Designing a minibinder for a 2'-5' RNA ligase family protein

The target is a 2'-5' RNA ligase family protein from Flavisolibacter ginsenosidimutans. Its binding site combines an exposed strand with a neighbouring surface of aromatic and charged residues. All structures and binding effects described here are computed, not measured.

Target sequence: MLTNLVYQHRCISLSKTKTNKMKQLRFLFPNDPWRYLFLASPDRDLAARVMDVKEDFYFSYGHKIAVDTLPHITLAAFNATKDLEASLIALLQKICAGYSRFTTPLQDFAGFERYDKSTIYIKVQTHQPFLELAKGLRAVNHLLQTDGCSSAYLVNHPHLTVAKWIPYLMYLEAMEDFNSRSFRDVFVVNNLLLLKKQEGDEKYQRVTTIRLF

Starting 94-residue binder: GSMVEADLFVDEDDDLQLLIVTVIRADGSVSVYSYRAYEEIRELSVEEDDDGNWYLYVVDSRGERRAFYLGLGLANDPTSRLFRRYIEYYAALR

Predicted starting complex, target first:
């Protein structure tokens, strides 16, 4: 334990300075090995159109996008231990059984300006059905109260990401370009996917599919 | 399971002297990242993405960028908010 405080054990000599009395502030972030993502998946044709936009961004700006998922609208995200997976699937199926499929227009682009982690996205025009589904999805938190779990992130501003983690100056340039572009389509919310990955994985793997009727 | 441990070593003047980040992965492997605050940290922040994920973001003196995944839903956790306040405080003193 103590031998792991300093990389290569040569970074600091605590005995060499007048100010060598130090306080150690320790913060622990237990990352449950499984990160779960629950999302609405677009149909094949819409997915292809969105992929074209995402690839155009990569080609135009050289920004290596951490594309760990296909095009989607995020509904919920949480960390959970593997032993809860069957219960999570069953609960999500039960919650979603109370909701019908719906649609939303997609129209043009906008951005979340967050300095060097900015996002450019396709705008989702109808928010209320997503917010109603998010209310039902709160029940997932009942399973997420044990060690290794997080509370659930629940959608409050549905969007379809084009690029994320964009450096600020690149974001300003790209948004000027994307503000002049148009994109119009319809997203049918009927095919919901639960995905998971472990820390260090590049890609999510599919856990289950839940349909809205 | 996996874990990220962040250790801030602060002197009696409340100056950050050393940041040690220990990453324990699901397979049990461990990586230790040590940063002398004045010599080796160029940028330091806690970042939240559009899905609510938190990262400890460090740019070293050579410009190498590293993001340490902290977790989800941490905006609702008092200890995580305290960590962010410490990181923001020490980043601002630079």
């Amino acid at each position: 334990m103590l031998t792991n405080l300093v990389y290569q054990h040569r970074c600091i000599s605590l005995s060499k300075t007048k100010t060598n009395k130090m306080k150690q502030l320790r913060f622990l972030f237990p990352n449950d090995p499984w990160r779960y993502l629950f999302l609405a998946s677009p149909d094949r044709d819409l997915a292809a159109r969105v992929m074209d936009v995402k690839e155009d961004f990569y080609f135009s700006y050289g920004h290596k996008i951490a594309v760990d998922t296909l095009p989607h609208i995020t509904l919920a995200a949480f960390n959970a231990t593997k032993d809860l997976e069957a219960s999570l699937i069953a609960l999500l199926q039960k919650i979603c059984a109370g909701y019908s499929r719906f649609t939303t227009p997609l129209q043009d682009f906008a951005g979340f300006e967050r300095y060097d982690k900015s996002t450019i996205y396709i705008k989702v025009q109808t928010h209320q059905p997503f917010l109603e589904l998010a209310k039902g999805l709160r029940a997932v938190n009942h399973l997420l109260q044990t060690d290794g779990c997080s509370s659930a992130y629940l959608v409050n501003h549905p969007h379809l990401t084009v690029a994320k983690w964009i450096p600020y100056l690149m974001y300003l340039e790209a948004m000027e370009d994307f503000n002049s572009r148009s994109f119009r389509d319809v997203f049918v919310v009927n095919n919901l996917l639960l995905l998971k990955k472990q820390e260090g994985d590049e890609k999510y793997q599919r856990v289950t599919t839940i349909r809205l009727f | 399971g996996s874990m990220v441990e962040a250790d801030l070593f602060v002197d009696e003047d409340d100056d950050l002297q050393l940041l040690i980040v220990t990453v324990i992965r699901a397979d049990g492997s461990v990586s230790v990242y040590s940063y002398r605050a004045y010599e080796e940290i160029r940028e330091l922040s806690v970042e939240e993405d559009d899905d609510g994920n938190w990262y400890l973001y460090v740019v070293d003196s050579r410009g190498e960028r590293r993001a340490f995944y902290l977790g989800l839903g941490l905006a609702n956790d008092p200890t995580s908010r305290l960590f962010r306040r410490y990181i923001e405080y020490y980043a601002a003193l630079r």

The binder's first strand pairs with target Lys23 through Phe29, and its helix lies against target Leu25, Phe27 and Phe29. Substitutions always belong to the binder, and each trial is compared with the working design, the best so far.

Ala6 pairs with target Phe27, and Tyr57 rests on target Trp165. Is the A6E+Y57W variant a stronger binder?

Prediction: No, weaker. No reliable binding arrangement emerges. Glutamate may fit poorly beside an aromatic ring, though either substitution could be responsible.

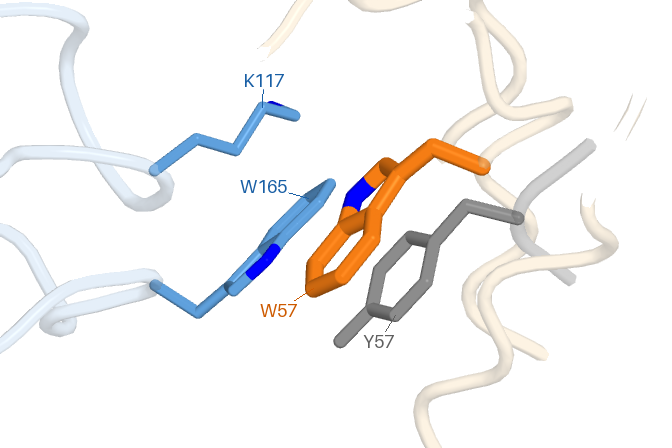
Y57W near target Lys117 and Trp165, with the old side chain gray, the new one orange and target residues blue. These views use one predicted model apiece and draw its polar contacts as dashes; the discussion ignores those that don't recur across predictions.

Met3 touches target Leu28 and Pro30, Val4 pairs with target Phe29, Glu5 salt-bridges target Arg26, and loop residue Leu72 meets target Ala77 and Phe78. Suppose M3I+V4T+E5I+L72P is introduced: what happens to binding?

Prediction: It increases greatly, and this becomes the working design. Strand pairing survives, Ile5 touches target Arg26 without the salt bridge, and Pro72 adds target Asn79 and Ser150. Proline may stiffen the loop in a useful shape, but its contribution is not isolated.

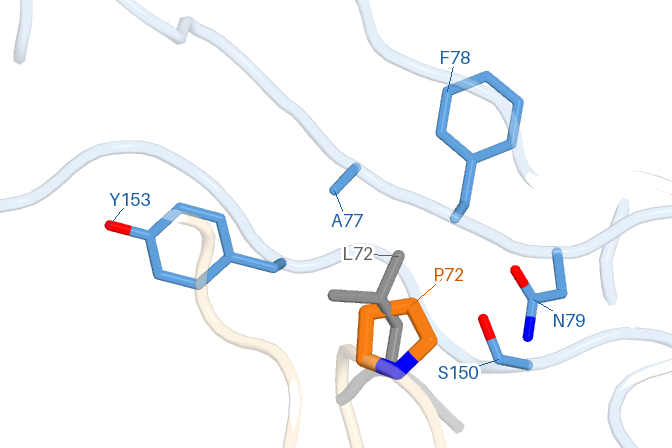
L72P beside target Ala77, Phe78, Asn79 and Ser150.

Ser2 hydrogen-bonds to target Asn31 and Glu199, Thr4 and Val10 pair with the target strand, and Pro72 sits against target Phe78. How does S2R+T4V+V10L+P72S change affinity?

Prediction: It probably lowers it. The binder shifts, and although Arg2 salt-bridges target Asp147, Ser72 makes no lasting contact. Lost loop packing may outweigh the new charge pair.

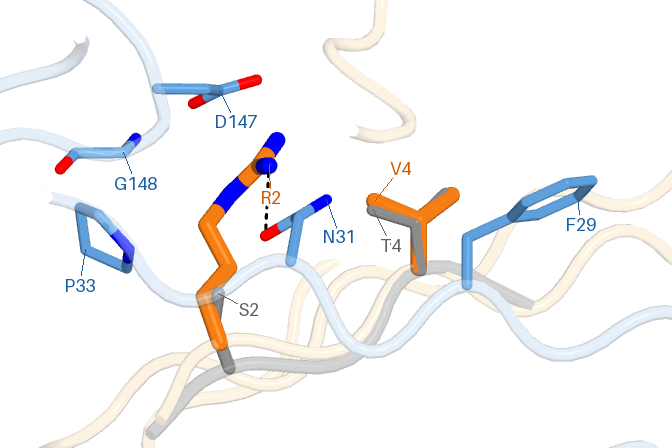
S2R+T4V near target Phe29, Asn31 and Asp147, with the old binder overlaid on the new pose.

Ile5 touches target Arg26, Leu70 meets target Phe29, and helix residues Thr79 and Tyr86 contact target Phe27. Does I5Y+L70W+T79H+Y86N weaken or strengthen binding?

Prediction: It weakens it sharply. The complex cannot be modelled with confidence. Tryptophan may crowd the interface, while asparagine removes an aromatic surface.

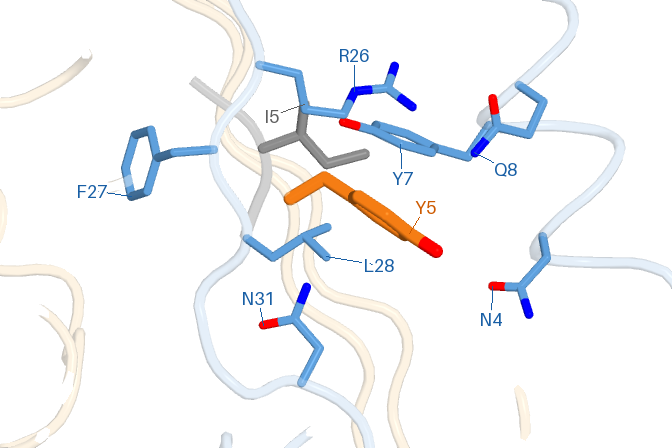
I5Y near target Arg26, Phe27 and Leu28.

Tyr69, on the sixth strand, lies against target Asn31 and Arg35, while Pro72 reaches target Asn79 and Ser150. Is Y69L+P72L likely to harm binding?

Prediction: Yes, severely. Leu69 retains only target Asn31, and Leu72 gains target Arg35 but loses Asn79 and Ser150. Shape seems to matter here beyond simple hydrophobicity.

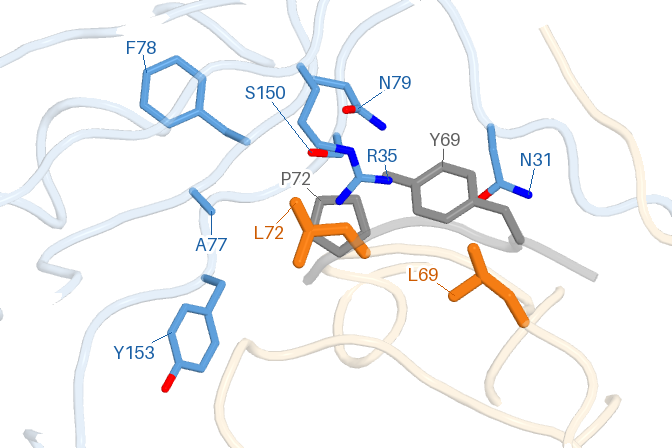
Y69L+P72L among target Asn31, Arg35, Ala77 and Phe78.

Ile3 touches target Pro30, and Tyr69 leans on target Arg35. What is the verdict on I3Y+Y69R: tighter, looser or the same?

Prediction: Much looser. Tyr3 adds target Leu28 and Arg69 hydrogen-bonds to target Asn79, but its positive charge sits near target Arg35, a plausible source of repulsion.

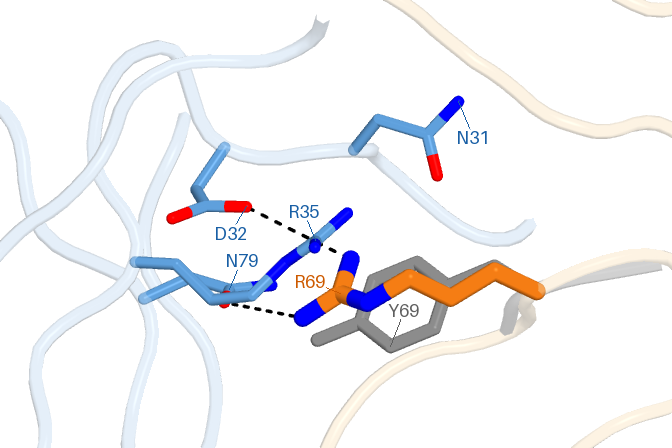
Y69R beside target Arg35 and Asn79.

Leu8 pairs with target Leu25 and contacts target Phe27. Tyr90 grazes target Leu25, while binder Asp77 and Leu82 make no consistent contact. Is L8N+D77E+L82K+Y90S a stronger binder?

Prediction: No, far weaker. Its placement becomes uncertain, perhaps because polar side chains suit the target's hydrophobic strand face poorly.

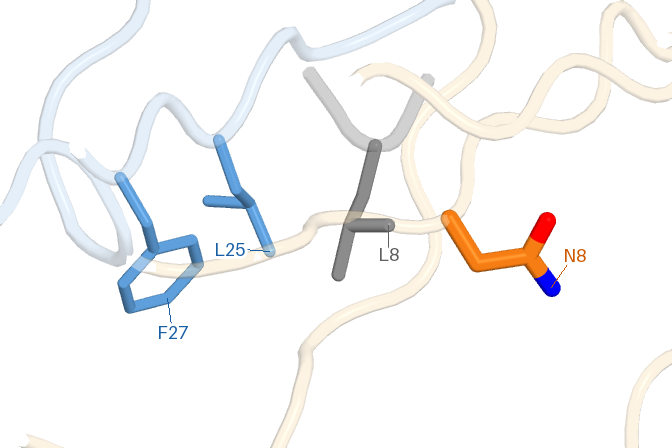
L8N near target Leu25 and Phe27, with the variant overlaid on the earlier pose.

Phe9 lies against target Met22 and Gln24, and Gly52 brushes target Tyr153. If F9Y+G52R goes in, what happens to binding?

Prediction: It decreases greatly. Tyr9 hydrogen-bonds to target Gln24 and Arg52 to target Asn156, while binder Asp7 loses its bond to Gln24. These exchanges do not readily explain so large a drop.

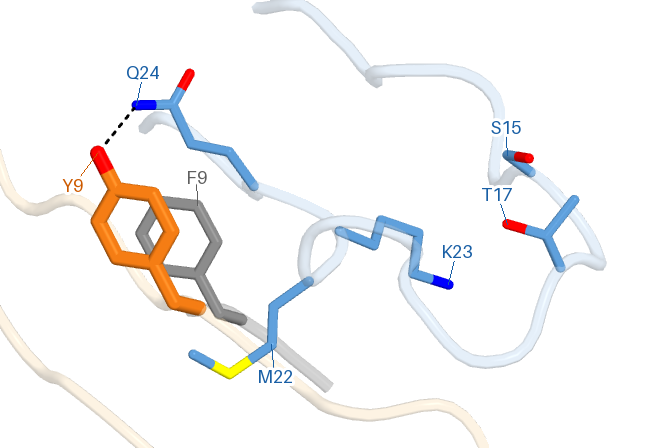
F9Y beside target Met22 and Gln24.

Ala6 pairs with target Phe27, and Leu70 rests against target Phe29. How does A6S+L70M change affinity?

Prediction: It probably lowers it a great deal. No dependable complex emerges. An added hydroxyl or a more flexible chain may disturb close packing around these rings.

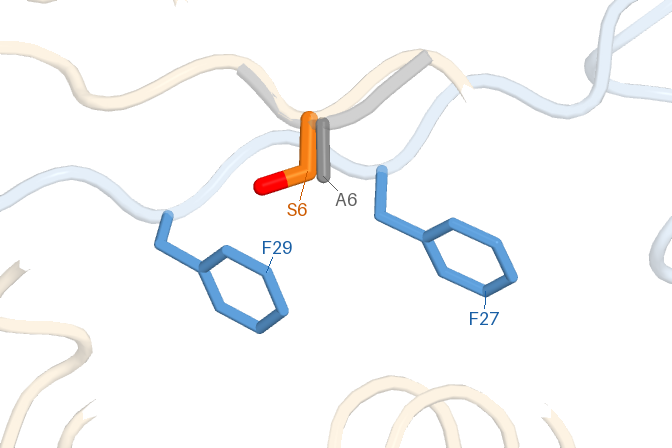
A6S beside target Phe27 and Phe29.

Ser2 hydrogen-bonds to target Asn31 and Glu199, and Thr79 contacts target Phe27. Does S2G+T79D weaken or strengthen binding?

Prediction: It strengthens it, and both substitutions join the working design. Gly2 makes backbone bonds with target Asn31 and Asp32, while Asp79 only skims target Phe27. Glycine's flexibility may extend the pairing, although the two effects cannot be separated.

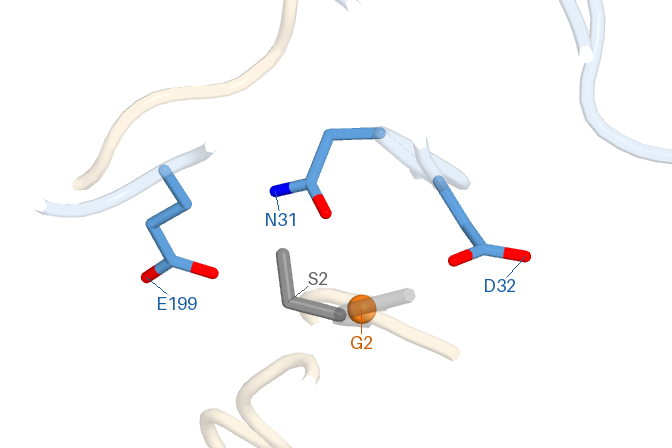
S2G near target Asn31, Asp32 and Glu199.

Asp7 bonds to target Gln24 and Arg26, Gln17 touches target Met22, and Tyr69 now hydrogen-bonds to target Asn79. Binder Ile24 has no regular target partner. Is D7F+Q17E+I24M+Y69F likely to be harmful?

Prediction: Yes, very. The binder cannot be placed reliably. Phenylalanine can supply neither the aspartate's salt bridge nor the tyrosine's hydroxyl, which may explain the loss.

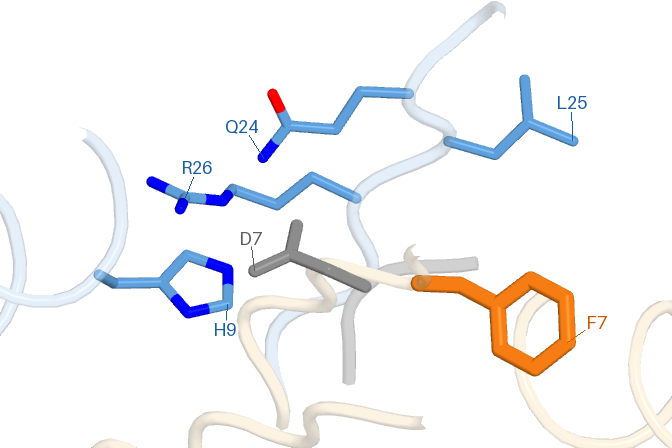
D7F near target Gln24 and Arg26, with the variant overlaid on the earlier pose.

Glu43 hydrogen-bonds to target Tyr115, Arg65 salt-bridges target Asp116, Pro72 covers target Ala77 through Asn79, and Asp79 skims target Phe27. Is binding with E43Y+R65L+P72T+D79Q tighter, looser or the same?

Prediction: Far looser. Tyr43 and Leu65 disengage, and Thr72 loses target Asn79 while hydrogen-bonding to target Ser150. The missing polar links probably contribute.

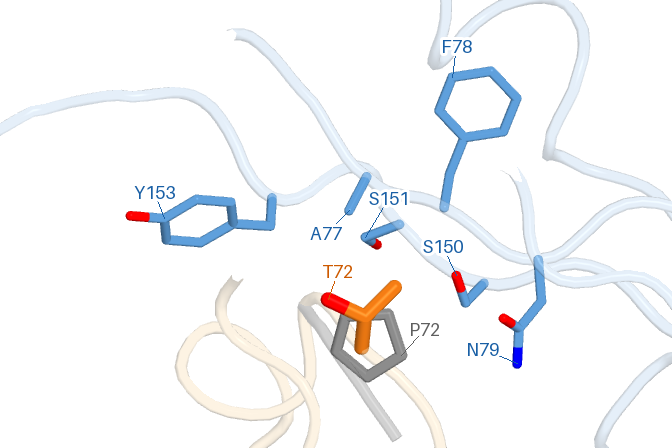
P72T beside target Ala77, Phe78, Asn79 and Ser150.

Gly2 pairs with target Asn31 and Asp32, and Tyr86 covers target Leu25 and Phe27. Glu12 and Val23 graze target Lys21 and Glu199, respectively. Does G2S+E12F+V23I+Y86W make a stronger binder?

Prediction: No, a much weaker one. The bound arrangement is unresolved. Serine may undo the extended pairing, or tryptophan may be too bulky.

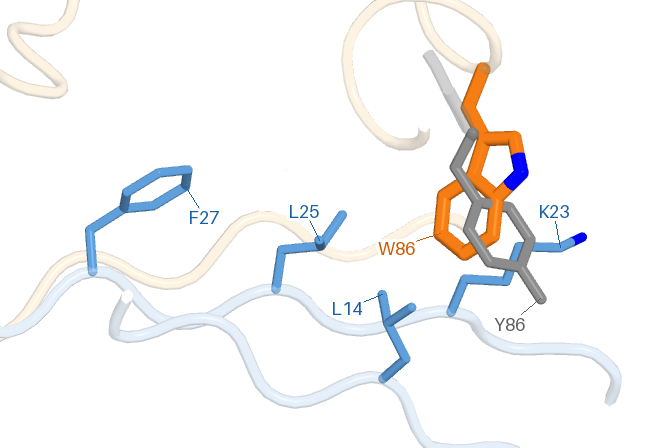
Y86W near target Leu25 and Phe27.

Gly1 brushes target Asp32, Tyr57 now touches target Lys117, Pro72 sits on target Phe78, and binder Ile20 lacks a lasting contact. What happens to binding with G1K+I20V+Y57H+P72D?

Prediction: It falls steeply. His57 merely grazes target Trp165, and Asp72 makes only a hydrogen bond to target Ser150, probably a poor exchange for the lost packing.

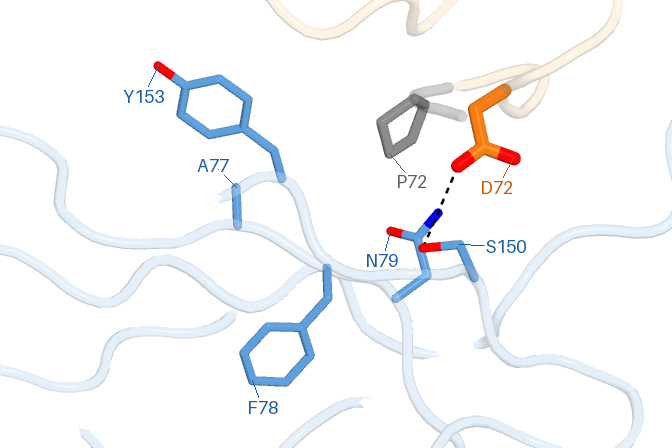
P72D near target Ala77, Phe78 and Ser150.

Thr4 and Val10 pair with the target strand, and Ser80 brushes target Phe29. Loop residue Asp51 hydrogen-bonds to target Thr74 and salt-bridges target Lys164. How does T4M+V10Q+D51M+S80N change affinity?

Prediction: It probably lowers it greatly. The binder shifts, Met51 moves to target Ala77 and Tyr153, and Gln10 keeps its backbone bond without valine's packing. Losing both charged and hydrophobic anchors is a likely cause.

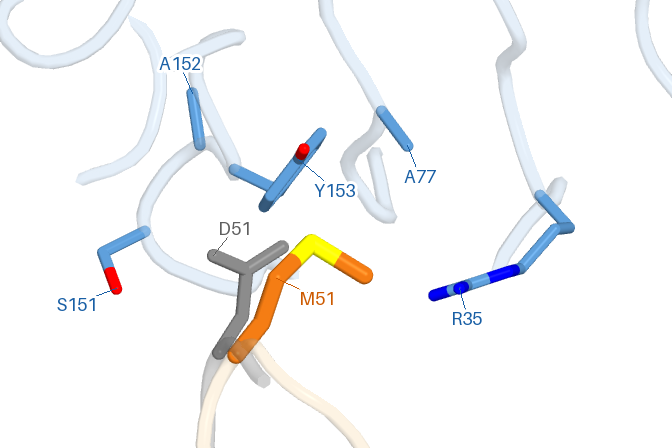
D51M near target Ala77 and Tyr153, with the old binder overlaid on the new pose.

Loop residue Ala26 has no persistent target contact, and Ser80 on the helix hardly reaches target Phe29. Does A26R+S80F weaken or strengthen binding?

Prediction: It strengthens it, and both substitutions are kept. Binder Arg26 reaches target Asp32 and Gln198, and Phe80 settles against target Phe29. Either or both may help by filling underused space.

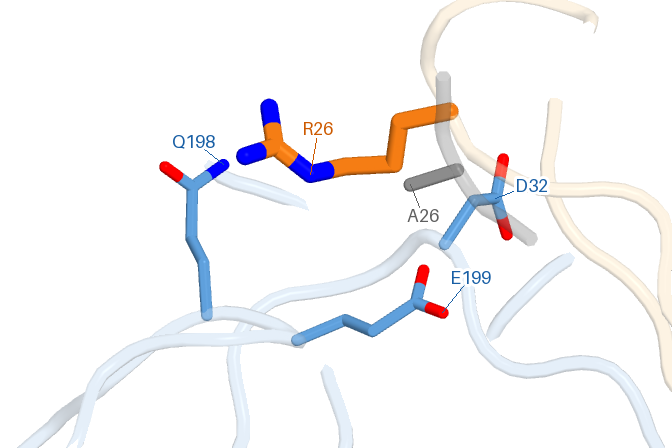
A26R near target Asp32, Gln198 and Glu199.

The best design overall carries S2G+M3I+V4T+E5I+A26R+L72P+T79D+S80F and is predicted to bind far better than the start, with a confidently modelled interface.

Final sequence: GGITIADLFVDEDDDLQLLIVTVIRRDGSVSVYSYRAYEEIRELSVEEDDDGNWYLYVVDSRGERRAFYLGPGLANDPDFRLFRRYIEYYAALR

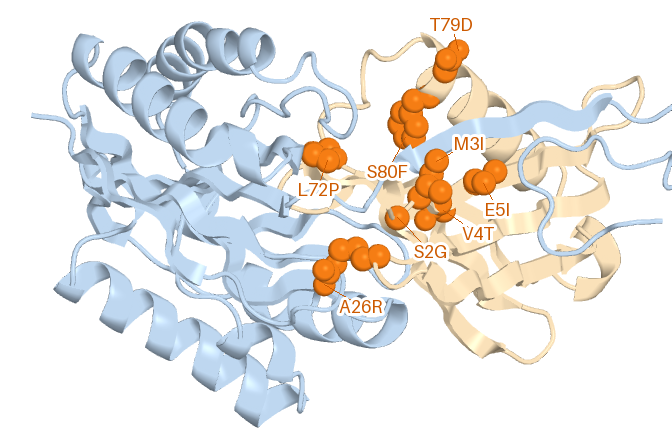
The final complex, with the target pale blue, the binder pale orange and side chains that differ from the start as orange spheres.

What does this target want from a binder? Every trial combines substitutions, so individual preferences remain inferences. The predictions favor backbone pairing along target Lys23 through Asp32, with a flexible Gly2 and a small Ala6. They favor hydrophobic cover for target Leu25, Phe27 and Phe29, including binder Leu8, Val10, Leu70, Phe80, Phe83 and Tyr86.

Around that core, they favor acidic Asp7 facing target Arg26, Asp50 and Asp51 facing target Lys164, and basic Arg65 facing target Asp116. Tyr69 offers a ring to target Arg35 and a hydrogen bond to target Asn79, and rigid Pro72 fits alongside. Every variant replacing either fares worse. The predictions discourage polar replacements at binder positions 6, 8 and 10, tryptophan at 70 or 86, positive charge beside target Arg35, and trading fitted packing for an isolated hydrogen bond.